User: The target is a DUF6471 domain-containing protein from Pseudomonadota.

Target sequence: MDWNKEARRVLRFEMKIREIGYKELLKRLNSIDVTNETERSIASKVSRGTFSAAFFLQCMRAMGVSALDVSGDPVTSVKKNE

Starting antibody Fv, numbered sequentially along each chain: VH: EVQLQESGPSLVKPSQTLSLTCSVTGDSVTDSDWSWIRKFPGNKLEYMGYISYLGDTYYHPSLKSRISITRDTSKNQYYLQLNSVTTEDTATYYCARGNLDYWGQGTSVTVSS VL: DIVLTQSPATLSVTPGDSVSLSCRASQSIRMLLHWYQQKSHESPRLLIKYANRLESGIPSRFSGSGSGTDFTLSINSVETEDFGMYFCQQSEGDIYTFGGGTKLEIK

A model of the two together, with the target as the first chain:
Amino acid sequence: MDWNKEARRVLRFEMKIREIGYKELLKRLNSIDVTNETERSIASKVSRGTFSAAFFLQCMRAMGVSALDVSGDPVTSVKKNE
Amino acid sequence: EVQLQESGPSLVKPSQTLSLTCSVTGDSVTDSDWSWIRKFPGNKLEYMGYISYLGDTYYHPSLKSRISITRDTSKNQYYLQLNSVTTEDTATYYCARGNLDYWGQGTSVTVSS
Amino acid sequence: DIVLTQSPATLSVTPGDSVSLSCRASQSIRMLLHWYQQKSHESPRLLIKYANRLESGIPSRFSGSGSGTDFTLSINSVETEDFGMYFCQQSEGDIYTFGGGTKLEIK
């Protein structure tokens, strides 16, 4: 299992269903005083899936995500494709 | 309103390179992601790949060795290049905005001797 | 690739009938499934995004449901303008895939 890919999928899912791109995510991060990012830096961190837990929590707060289900299908779905 | 228009040759010989242009109005090629899709005879759709608004490219694995998607921000255009074509590449080619909400009208390409 | 299987391949109906079209994914795509209509000599038109969100300008007789691997597009009281091809498409991966399509035709 590639846990970096899974981390990317979890963060990307919350972005996709809210239709929040990196430009809007940057705006929301800035609004909660996370000001050390650019569109490129966010895209790079999310793409690699190696972002810190702190960065992840900042993104969840900025998007208004109040709960995550980490027991879901994404890990199982990757195994089924193999 | 966003509009996309494909242009390029309708006939390409086997082993040559297919080159298509998508002209975009109503949006900037640097503000959205941009895709190429093709529809084969028999109504099968294949997503070929996209170029992100940041300029990164993502390609269908089966095409990765032969496909290139690029853009020219000064002309507000993006491009498909498909190398070493065969008759199996005969299809209608569409350009589309990355979330596939706006599509071009399509251009028919035949690969034949 | 995530394979999307649409059924039936062809659905023959009379205007006024209500119909359901099926799309099944080879693995869970959660709700990252989208529906398109393509009429003869036209480009595809987005109808439903994220399984159940009706795109702006699409008549309310269209609706979508499902999550995970099984998805349905429903058309209440088919109108003559609705005949054509219907495709599902997934956006779980970076590279999208489409179903093989369902042809909705007049009986």

Model: All structures and binding outcomes here are computed, and none is measured.

User: What does the first step, VL Y50W/E92D, do?

Model: VL Y50W/E92D is predicted to impair binding. The pose shifts, and both positions lose their hydrogen bonds to target K16, although D92 keeps the salt bridge to target R9. A bulkier ring and a shorter acid may hold K16 less well.

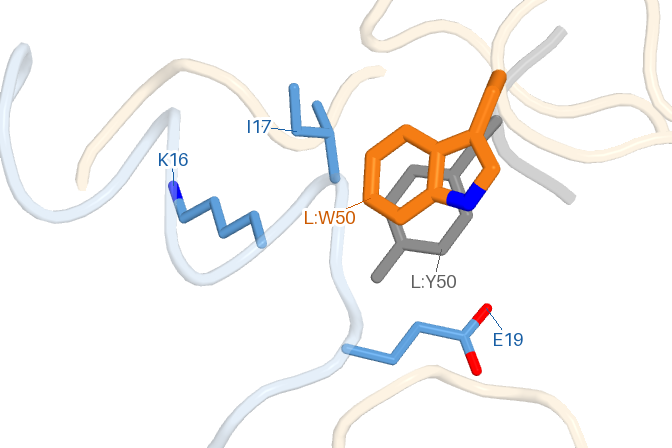
VL Y50W beside target K16, I17 and E19, with the old side chain gray, the new one orange and the target blue. These views use one predicted model apiece and draw its polar contacts as dashes; a bond that most other predictions lack is treated as absent in the text.

User: What about VH L54Y with VL L32F/Y50W?

Model: That trio scores far below the start. No reliable complex emerges to show why. All three side chains grow, so crowding is plausible at target R40 or around F13 and K16.

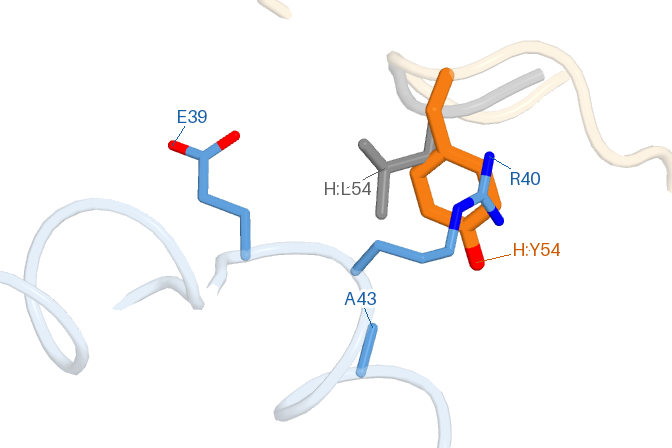
VH L54Y by target E39, R40 and A43, with the variant overlaid on the earlier pose.

User: And VH Y53I with VL D94E?

Model: The pair leaves predicted affinity about level. VH I53 packs against target Y22 and E39, which tyrosine only grazed, and VL E94 preserves the salt bridge to target R8. Losing the bonds from VH L54 and D56 to target R40 may offset the added packing.

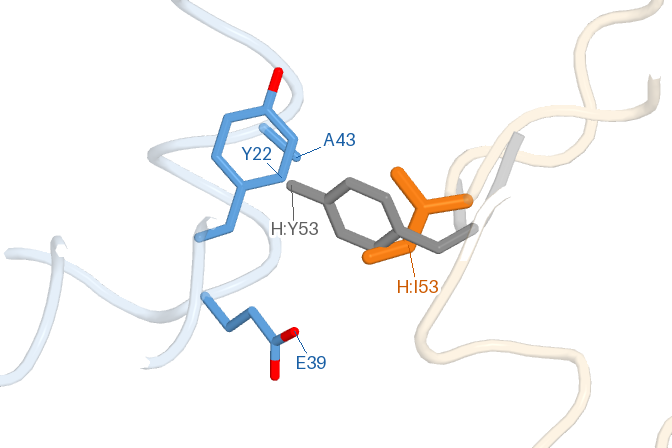
VH Y53I near target Y22, E39 and A43, with the old binder overlaid on the new pose.

User: How does VH L54F fare alone?

Model: VH L54F scores about the same as the start. In a shifted pose, it keeps its backbone hydrogen bond to target R40 and extends its packing to E39 and A43, to no evident benefit.

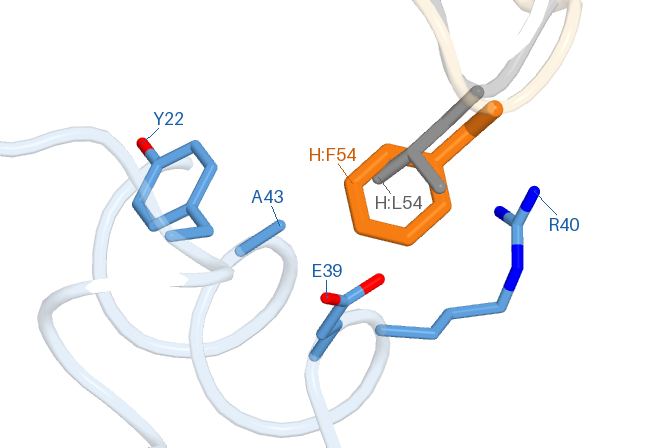
VH L54F with target Y22, E39, R40 and A43.

User: What happens with VH Y53F and VL L32I/Y50R?

Model: Together they make a far poorer predicted binder. The placement is too uncertain to read contacts from. Arginine at VL 50 would replace a ring lying against target K16 with a like charge, but no edit is isolated.

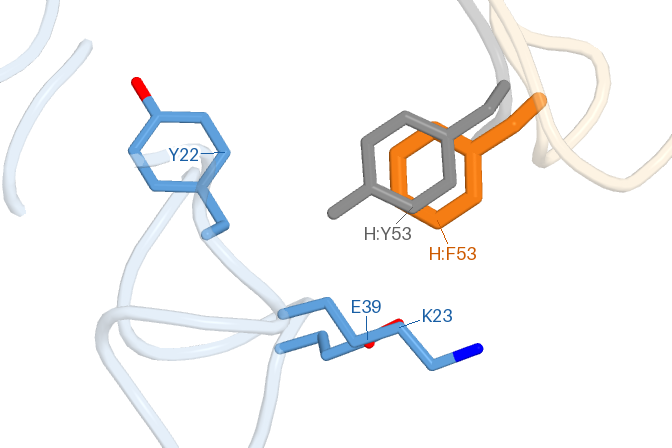
VH Y53F near target Y22, K23 and E39, with the variant superposed on the earlier pose.

User: And VH Y53H with VL L32T?

Model: This pair is inferior by the score. The pose moves, and VH H53 packs against target Y22 and hydrogen-bonds to E39. VL T32 still touches target F13 but loses K16, suggesting that threonine is too small or polar to replace leucine.

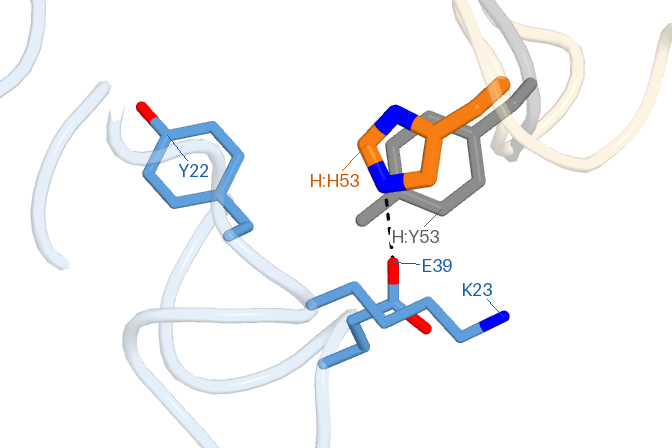
VH Y53H beside target Y22, K23 and E39.

User: What does VH Y53D do?

Model: VH Y53D is predicted to improve binding and becomes the running best. Its own contact does not explain this, since the aspartate sits near the like charge of target E39. The benefit may come from a shifted pose, in which the VH T30 backbone hydrogen-bonds to target K23 and VL Y50 packs against target I17.

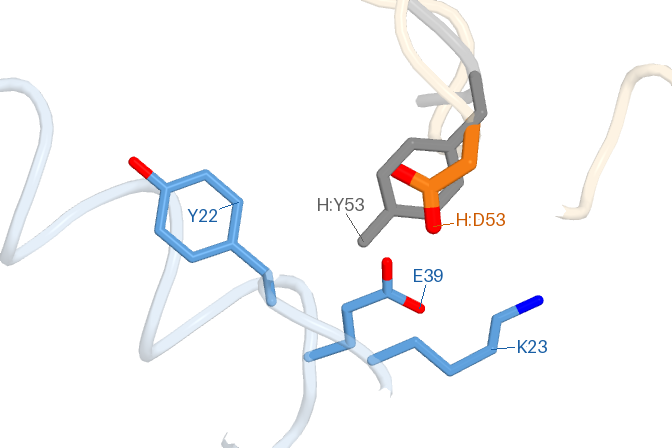
VH Y53D with target Y22, K23 and E39.

User: Building on that, what about VL L32Y?

Model: With VL L32Y, predicted affinity is far lower, and no dependable pose forms. Leucine lies against target F13 and K16, in a space that probably cannot take a large, polar-tipped ring.

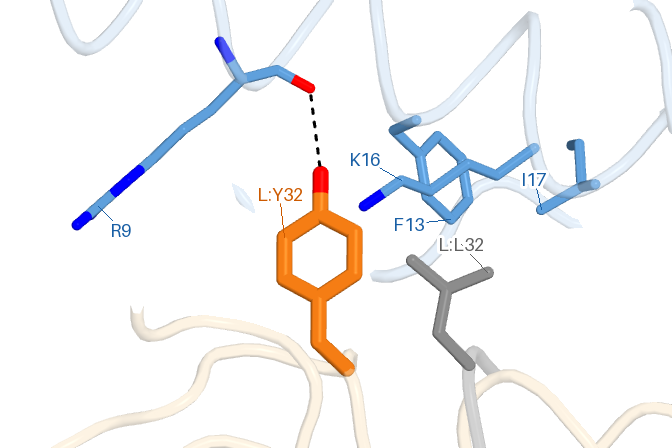
VL L32Y near target R9, F13, K16 and I17.

User: How about VL R30Y/Y50F?

Model: VL R30Y/Y50F scores above the running best and replaces it. The old arginine sat near target R9, positive against positive. Tyrosine instead hydrogen-bonds to R9 and packs across target R9, F13, G72, D73 and P74. VL F50 keeps its packing on target K16, I17 and E19 without the hydroxyl's hydrogen bond, while VL E92 loses its salt bridge to R9. Relieved repulsion and broader packing probably drive the gain, though the edits are not separated.

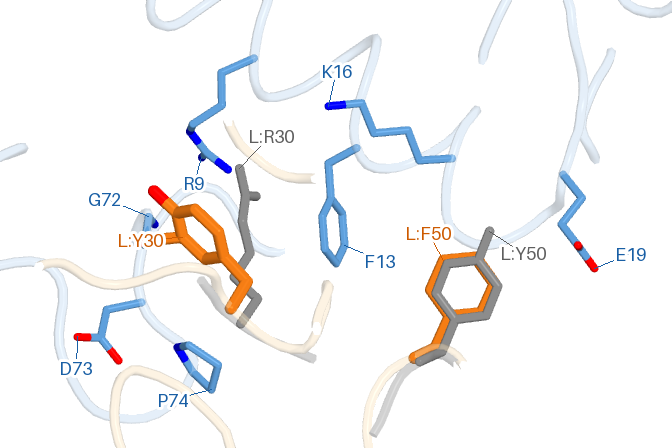
VL R30Y/Y50F among target R9, F13, K16, E19, G72, D73 and P74.

User: What comes of VH D53L/D56E with VL Y30G?

Model: The combination is predicted to impair binding severely. Glycine removes the VL ring covering target R9 and F13, and the pose shifts. VH L53 packs against target Y22, while VH E56 trades the target R40 salt bridge for a hydrogen bond to S47. Target K16 and K23 also lose contacts, so several losses probably add up.

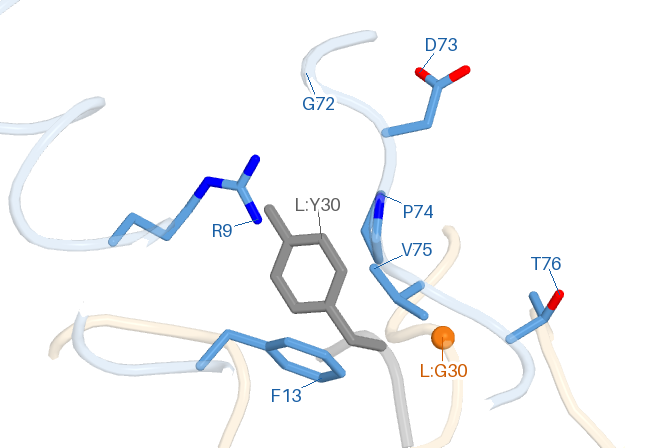
VL Y30G by target R9, F13, G72, D73, P74, V75 and T76.

User: And VL G93E?

Model: VL G93E makes little difference to predicted binding. Neither residue touches the target consistently, and the edit is not kept.

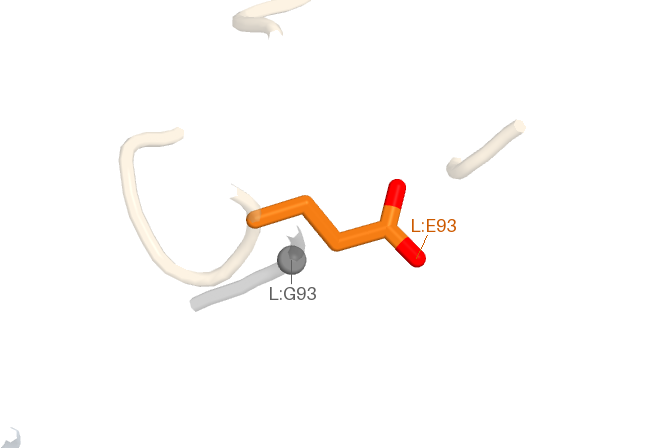
VL G93E, with no target residue near enough to draw.

User: What about VH D53S with VL F50V/D94N?

Model: That set is a poorer predicted binder than the running best. VH S53 hydrogen-bonds to target E39, but VL V50 reaches only target I17, giving up K16 and E19. Neutral VL N94 loses the salt bridge to target R8. The VL losses seem to outweigh the new bond.

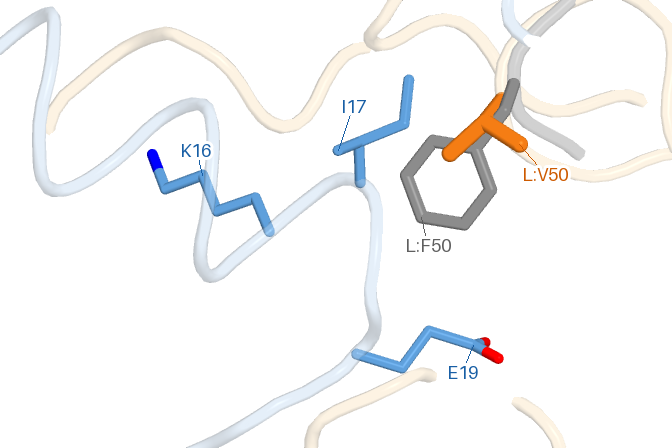
VL F50V beside target K16, I17 and E19.

User: Does VH D31R change anything?

Model: VH D31R scores roughly level with the running best. Aspartate forms a salt bridge with target K23, whereas arginine only brushes it, so that bridge appears dispensable.

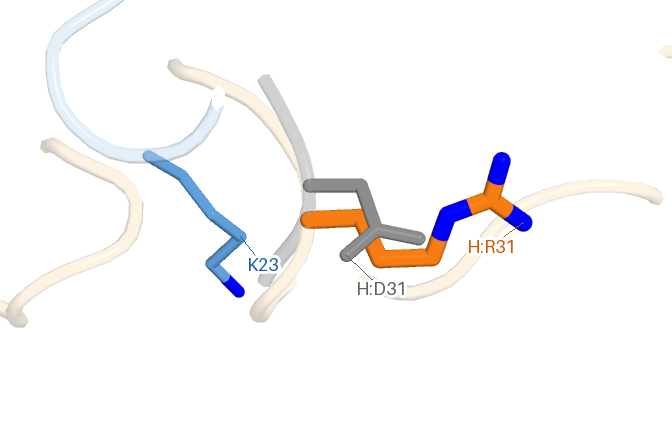
VH D31R near target K23.

User: And VH S52T with VL M31L/G93E?

Model: This trio is superior by the score, and all three edits enter the running best. VL L31 keeps methionine's contact with target F13 and adds V75, while VL D94 loses its bridge to target R8. VH T52 and VL E93 make no lasting contact. With G93E neutral alone, leucine's hydrophobic fit is the likeliest cause, though S52T could act indirectly.

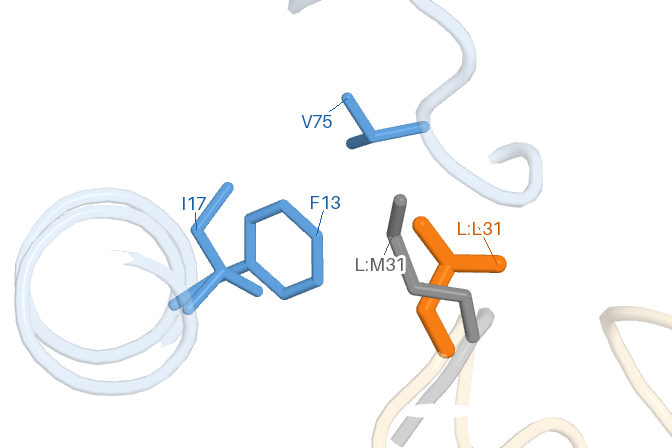
VL M31L with target F13, I17 and V75.

User: What does VH T30D with VL E92Y do?

Model: Predicted affinity is lower with this pair. Both positions keep their backbone hydrogen bonds, to target K23 and K16 respectively, and VL Y92 adds packing on target R9. However, VL L31 slips from target F13 to I17, which may be the cost.

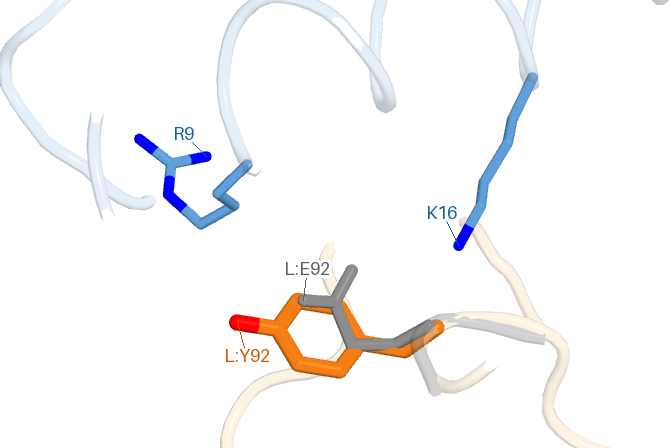
VL E92Y beside target R9 and K16.

User: How about VH T30S/L54F with VL L31V?

Model: These edits leave predicted binding essentially unchanged and are not carried forward. VH S30 retains the backbone bond to target K23, and VH F54 still packs on target E39 and R40, adding a backbone bond to R40. VL V31 swaps target V75 for S77, V78 and N81 but holds F13, perhaps the contact that matters more.

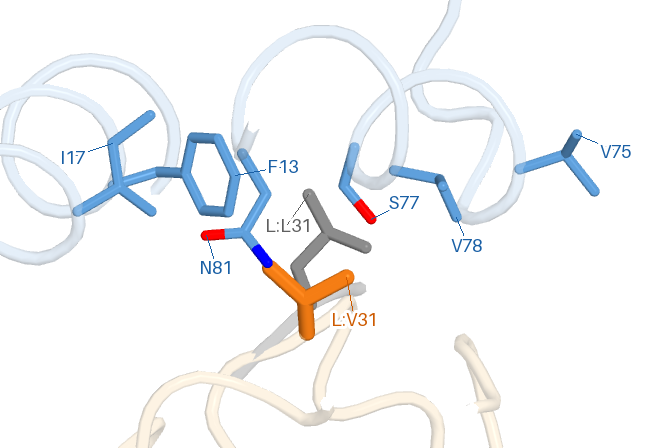
VL L31V among target F13, I17, V75, S77, V78 and N81.

User: And VH T30I/L54A?

Model: VH T30I/L54A scores below the running best. VH I30 loses the backbone bond to target K23. VH A54 makes backbone bonds to target E39 and R40 but no longer packs against R40. Either loss could be responsible.

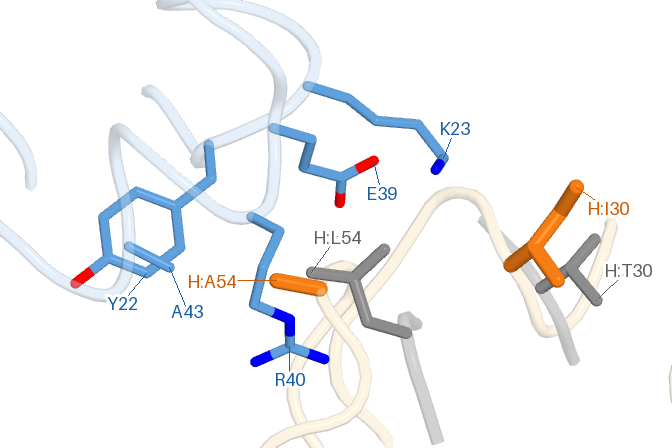
VH T30I/L54A near target Y22, K23, E39, R40 and A43.

User: Which design is best overall, and what does this target want?

Model: The best carries VH S52T/Y53D and VL R30Y/M31L/Y50F/G93E. It scores far above the start and has a confidently predicted interface.

Its sequence: VH: EVQLQESGPSLVKPSQTLSLTCSVTGDSVTDSDWSWIRKFPGNKLEYMGYITDLGDTYYHPSLKSRISITRDTSKNQYYLQLNSVTTEDTATYYCARGNLDYWGQGTSVTVSS VL: DIVLTQSPATLSVTPGDSVSLSCRASQSIYLLLHWYQQKSHESPRLLIKFANRLESGIPSRFSGSGSGTDFTLSINSVETEDFGMYFCQQSEEDIYTFGGGTKLEIK

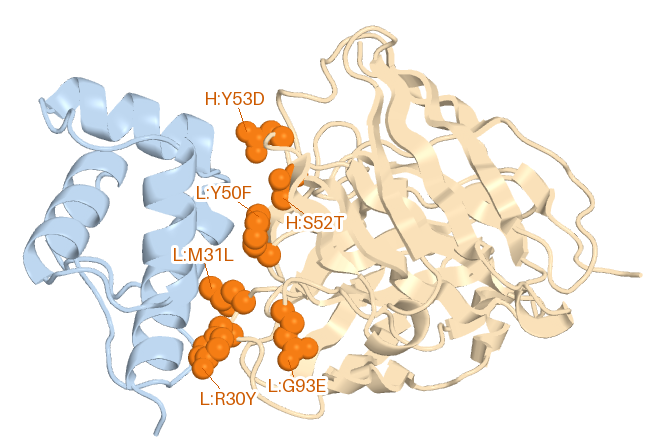
The final complex, with the target pale blue, the binder pale orange and the side chains changed from the start as orange spheres.

The predictions favor close packing by VL around target F13 and K16. That means tyrosine at VL 30 against target R9 and F13, an aliphatic residue such as leucine or valine at 31, leucine at 32, and phenylalanine or tyrosine at 50 across target K16, I17 and E19. Around this core, the backbones of VL S91 and E92 bond to target K16, VL R53 bonds to the target I17 backbone, and VL K49 and D94 pair with target E19 and R12.

In VH, they favor threonine or serine at 30, whose backbone bonds to target K23, and aspartate at 53 despite nearby target E39. Leucine or phenylalanine at 54 covers target R40, and D56 supplies an opposite charge. VH 31 and VL 93 appear tolerant.

The clearest thing to avoid is tyrosine at VL 32. With less certainty, because the edits come in groups, the predictions also disfavor other replacements there, arginine or glycine at VL 30, tryptophan, arginine or valine at VL 50, and alanine at VH 54.